# Fitting a nanobody to a Deinococcus DUF3471 protein

A phenylalanine on a helix, touched by three of the starting nanobody's side chains, marks this site on the target, a DUF3471 domain-containing protein from Deinococcus.

Target: MSTLRLFRTALLSALCAGSALALTPSLTVQQVAQAAQEGDAMFHKNGAYVWGSYLLKTYTEDIRLRVDSPEVDGIALGTPYERLRYASFLASFQDMALTPAQSVQLAGTLKNKLTFLVYTHSPRGVGEEEEQWQQAYHSGDVKPSANREHSYLDAYKAATLTVGGRTLQAQPQIDGPYRDQFTLPTGGADFRFLGVVQYTFDLTGLPAKGTATLRFSDSEGNRFSQTARLDQLK

Starting nanobody: QVQLVESGGGLVQAGGSLRLSCAASGFTLGSGIMAWFRRAPGKEREFVAAISGNGRNTFYTDSVKGRFTISRDHAKNTVSLQMNSLRPEDTAVYYCATLGLLTGAIYWGQGTRVTVSA

Predicted complex (target, then binder):
């Protein structure tokens, strides 16, 4: 057997092992069980949800300094595997560990979906933002709602995902606004709105490999481009 | 940094009531689920109640349903646990907890002791 044949055999073995990490748009029963077990274990063993490689980008690690950071704090990827793992973690935190049947049912709803989670905070303090909304109401640019809290999140628009030679579009799904308190560099306390903008894309009929690129804008029109390697995440 | 401080614990007779409070400060708490857990002497920590970030969903362990009520005050960034019809088996150190949105970490308070005498 030539040295070239041995090298080719070793390369094929490495490729087979690496392909076990690729995106799985439709989870098998074993993968459902594995994701659920991992999420439950993160609650019981780690005391935290461990993103791992699903956390694609972070912009700040010291939340006390978020006033001066970009509006986008981080971007995470929600594959069907990751979203089931997170759901299991959250269920265990709430003392409602998922049964195998519940896990399979949830996996069915995640089939062929790829979600980007964009973590954000307002570029303005709560008071300043509320004042700007009042000015917009008086000018007639925006109609007030007695039961709604308008925020910077209202400015988020559709995002695009480029994958497999195609461009998909998704509307933002907003989780928020919430209020968070932080310490100013001057030592005082301040409140900012924050929230999570989710973009979910249906990958039915598209390859579960290669690179997917998300493009979106924040509330101030700043453009973002975030890549995910689908052949490196399950 | 995230800080959770519990208050309202103490000694109470069976059938009595206490109201626990958890004050939160930090840059990760405004959106997260908040919960109460407890640890009885010689036992593992157990879930008591949780409330979603928007305050609309509440969850309770079976042994406290109908007796305990969790509530949230977003303006003060506080969570409360109203504990009624207390029983000796409710004796524990009570901890509040929250789940950080981006960090994924569970943040724990220092705990407040509740003792229910027969």

Nothing is measured in a lab: structures and effects alike are computed predictions. Each step alters the template, the best nanobody so far, so substituted residues are always the binder's. Numbering runs sequentially along each chain.

## CDR3 and the flanking contacts

Q: What does L101A do in CDR3?

A: It is computed to be favorable and enters the template. Alanine keeps leucine's contact with target Tyr119 and adds a backbone hydrogen bond to target Trp51, while binder Ser31 gains one to target Tyr178. The smaller side chain may let the loop settle closer.

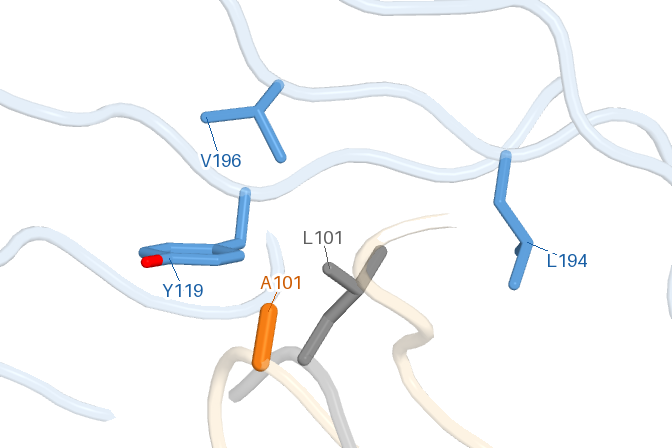
L101A, with the old side chain in gray, the new in orange, and target Tyr119, Leu194 and Val196 in blue. Only one of the repeated predictions is pictured each time, with dashes for its possible hydrogen bonds; the discussion ignores those that don't recur across predictions.

Q: How does L102Y/G104L/I106V fare?

A: A much weaker binder is expected, with no reliable placement on the target. In the template, Leu102 rests against target Asp73 and Tyr119, Gly104 pairs backbones with target Tyr49, and Ile106 nestles among target Phe43, Gly47, Phe89 and Phe93. Disturbing any of these could be responsible.

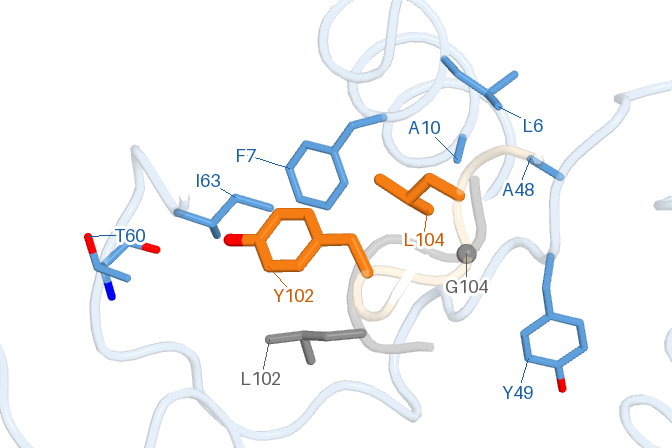
L102Y/G104L laid onto the template's pose, near target Ala48, Tyr49 and Ile63.

Q: What about G26K/F59Y, in CDR1 and CDR2?

A: The pair is computed to be neutral, and the template stays. Lys26 loses glycine's backbone hydrogen bond with target Gln181, while Tyr59 meets target Gln94 and Met96 as phenylalanine does. Binder Leu29 gains a backbone bond to target Asp180, and binder Ala101 loses its bond to target Trp51, so gains and losses may cancel.

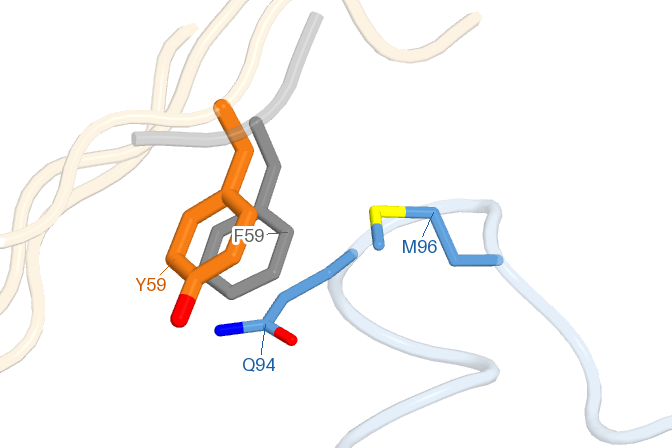
F59Y beside target Gln94 and Met96.

Q: What happens with A101V?

A: It is computed to be strongly unfavorable. Alanine's contacts with target Trp51 and Tyr119 give way to an uncertain pose. Size alone cannot explain this, since the larger leucine fits; valine's branching next to the backbone may strain the loop.

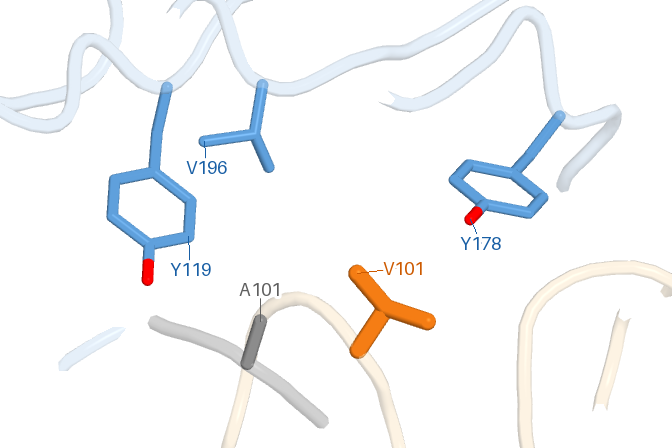
A101V with target Tyr119, Tyr178 and Val196.

Q: And T103L, further along the loop?

A: This variant is expected to bind much more weakly and cannot be placed with confidence. Thr103 only brushes target Tyr49 and Ile63, so its contacts do not explain the loss.

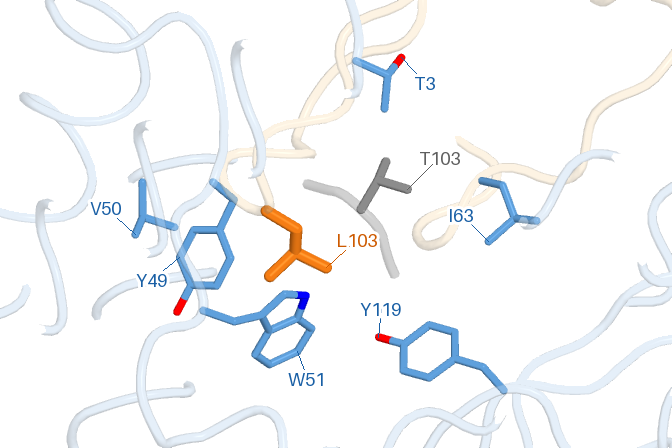
T103L overlaid on the template's pose, near target Tyr49, Trp51 and Ile63.

## Around the target's aromatic patch

Q: What is the effect of L99M/I106H?

A: It is computed to be highly unfavorable, leaving no dependable pose. The template's Leu99 lies against target Tyr86 and Phe89, and its Ile106 against three target phenylalanines. Polar histidine plausibly suits this greasy patch poorly, though methionine may contribute.

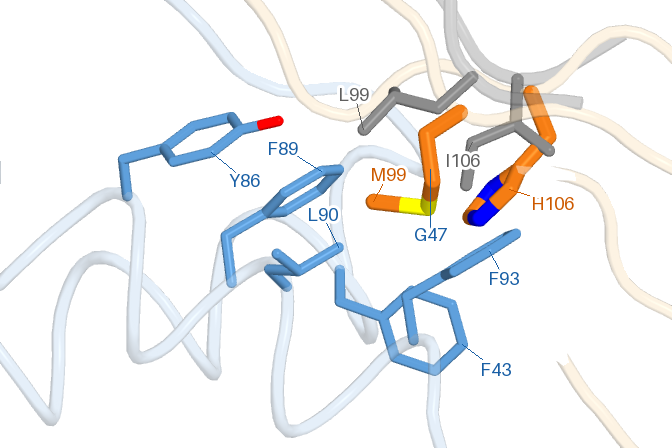
L99M/I106H laid onto the template's pose, among target Phe43, Tyr86, Phe89 and Phe93.

Q: How does G26A/I106V compare with the template?

A: It is expected to be a far weaker binder. Valine, one carbon shorter, bonds to the backbone of target Gly47 but no longer reaches Phe89. Ala26 loses the backbone bond with target Gln181, and binder Ser31 and His74 lose theirs to target Tyr178 and Arg179. Since G26K/F59Y gives up the Gln181 bond at no net cost, valine is the likelier cause, though it is never tested alone.

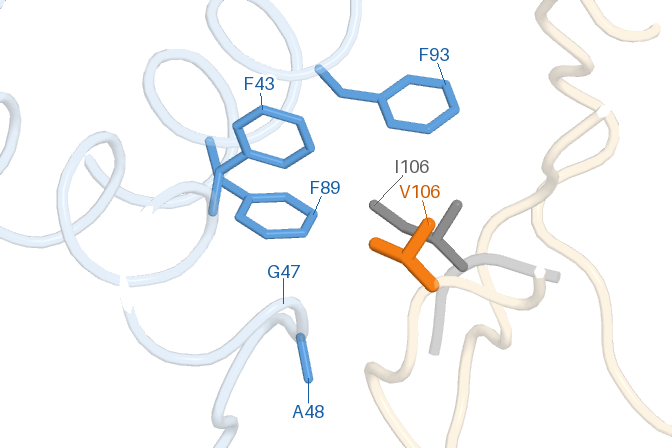
I106V among target Phe43, Gly47, Phe89 and Phe93.

Q: What follows from T28H/A97L?

A: The pair is computed to be unfavorable. His28 touches target Leu194 and keeps the backbone bond to target Asp180, but loses threonine's side-chain bond to it. Leu97 presses on target Phe93, which alanine only grazes, while binder Phe37 loses that ring. The added bulk may merely displace an existing contact.

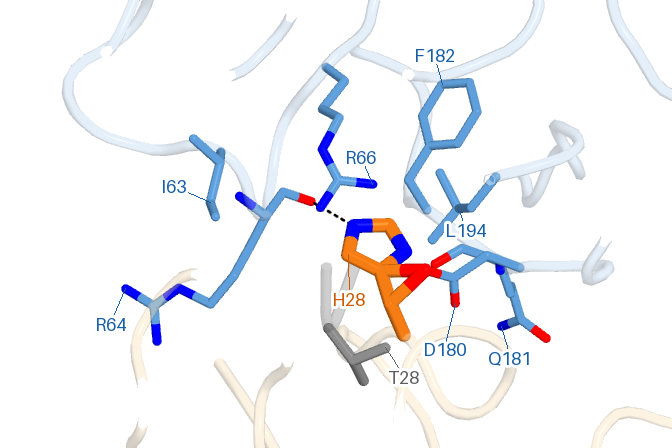
T28H near target Asp180, Phe182 and Leu194.

## Along the target's Tyr178–Phe182 strand and beyond

Q: What does adding one methyl group, G32A, do?

A: A much weaker binder is expected, with its position unresolved. Gly32 hardly meets target Tyr178, so contacts offer little explanation. CDR1 may need a backbone shape or tight fit that glycine allows.

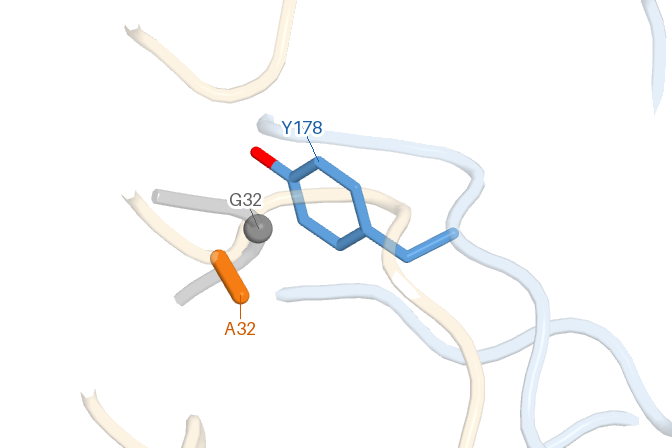
G32A overlaid on the template's pose, beside target Tyr178.

Q: Back in CDR3, how does L99D/G104S fare?

A: It is computed to be very unfavorable, and no trustworthy pose emerges. Aspartate would put a charge where leucine meets target Tyr86 and Phe89, and serine might distort the backbone pairing with target Tyr49. Their effects cannot be separated.

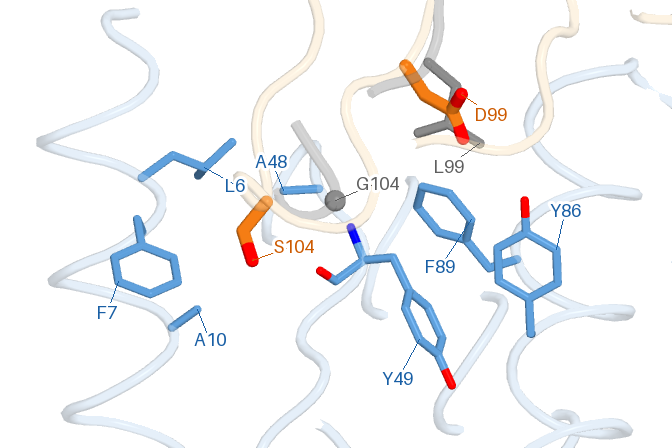
L99D/G104S laid onto the template's pose, near target Tyr49, Tyr86 and Phe89.

Q: What about T28I/G32P/G104S?

A: Far weaker binding is expected, without a clear bound arrangement. Isoleucine lacks the hydroxyl that Thr28 offers target Asp180. Proline and serine replace glycines near target Tyr178 and Tyr49, possibly restricting both loops.

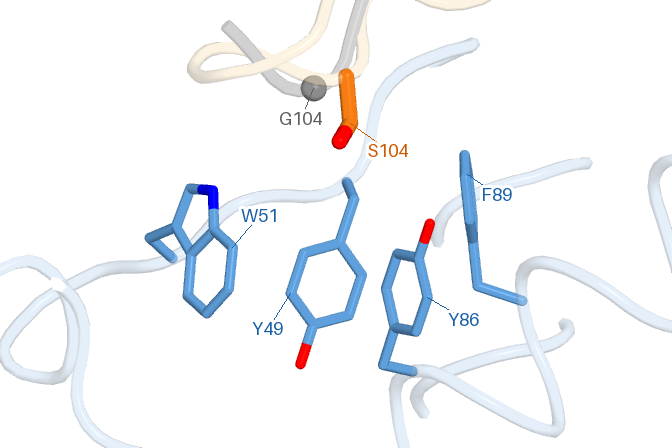
G104S with target Tyr49, Trp51, Tyr86 and Phe89.

Q: What does L29G/F59H do?

A: It is computed to be favorable and becomes the template. Gly29 trades leucine's packing against target Ile63, Arg66 and Asp73 for a backbone hydrogen bond to Asp180. His59 stays against target Met96 and hydrogen-bonds to the backbone of Gln94, which a phenylalanine ring cannot do. Either substitution could supply the gain.

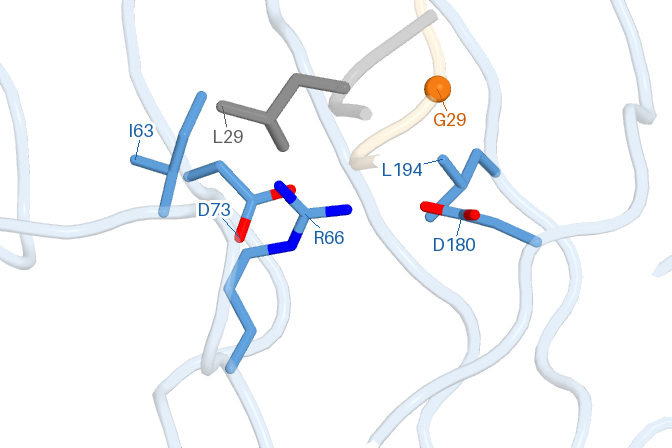
L29G near target Ile63, Arg66, Asp73 and Asp180.

Q: How does G30R/H59Y/Y107I turn out?

A: It is expected to be a much weaker binder, with no settled pose. In the template, Gly30 skims target Tyr178, His59 bonds to target Gln94, and Tyr107 makes no lasting contact. Tyr59 is tolerated in an earlier step, which points tentatively to crowding by Arg30 or to lost internal support from Tyr107.

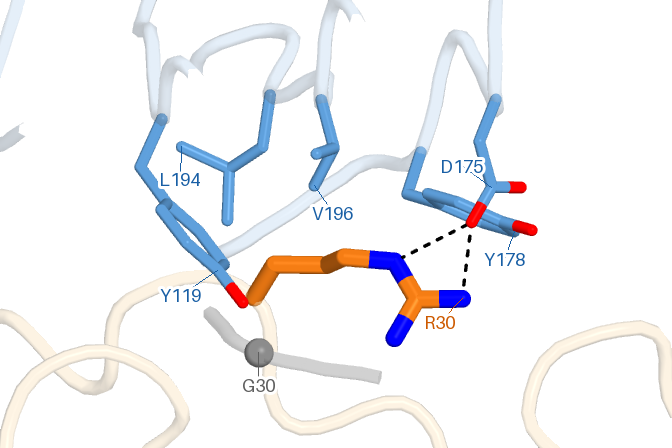
G30R near target Tyr119, Asp175 and Tyr178.

Q: What comes of F27E/S52T/R56D?

A: A stronger binder is expected, and all three substitutions are kept. Where Phe27 only grazes target Asp180 and Gln181, Glu27 lies against target Arg64 and Phe182 and forms a salt bridge with the arginine. Thr52 just reaches target Gln94, and Asp56 gives up arginine's bonds to the backbone of target Ala146 and Asn147. Binder Asn54 gains contacts with target Gly176, Pro177 and Tyr178. The charge pairing is a plausible contributor, but is not isolated.

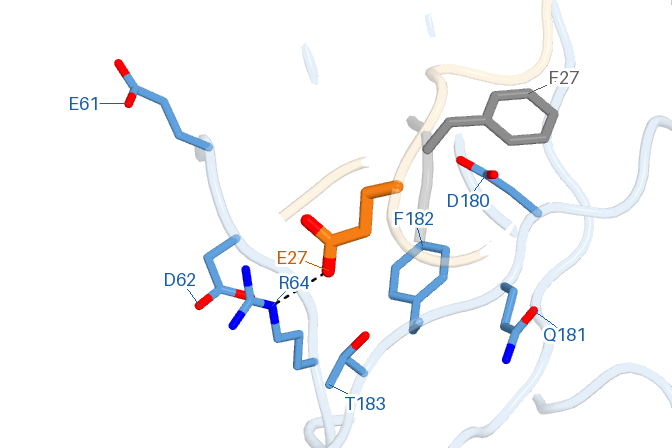
F27E near target Arg64, Asp180, Gln181 and Phe182.

## The whole interface

The best design carries F27E/L29G/S52T/R56D/F59H/L101A. It is expected to be a far stronger binder than the start, and its interface is predicted with confidence.

Final nanobody: QVQLVESGGGLVQAGGSLRLSCAASGETGGSGIMAWFRRAPGKEREFVAAITGNGDNTHYTDSVKGRFTISRDHAKNTVSLQMNSLRPEDTAVYYCATLGALTGAIYWGQGTRVTVSA

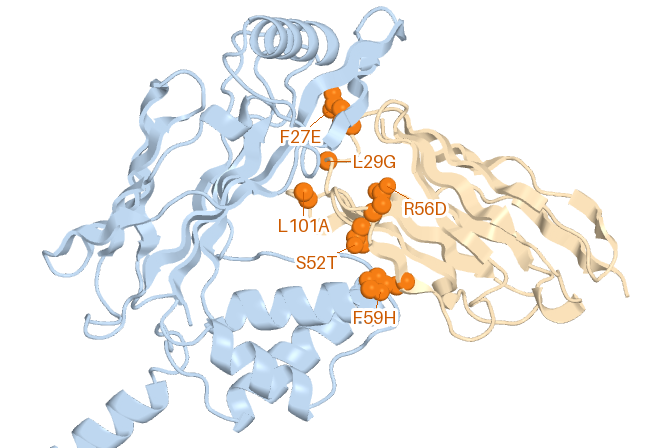
The final complex, with the target in pale blue, the binder in pale orange, and side chains that differ from the start as orange spheres.

The predictions favor hydrophobic side chains over target Phe43, Phe89 and Phe93, supplied by binder Phe37, Leu99 and Ile106. In CDR3 they prefer alanine at 101, with Leu102 and Gly104 making backbone bonds to target Trp51 and Tyr49. Elsewhere they favor polar partners, though the evidence comes from combined substitutions: binder Glu27 for target Arg64, Thr28 and the Gly29 backbone for target Asp180, and His59 beside target Gln94.

They argue most directly against binder Val101, Leu103 and Ala32, each costly alone. Less certainly, they discourage charge at 99, a shorter or polar side chain at 106, and replacing the glycines at 30 and 104.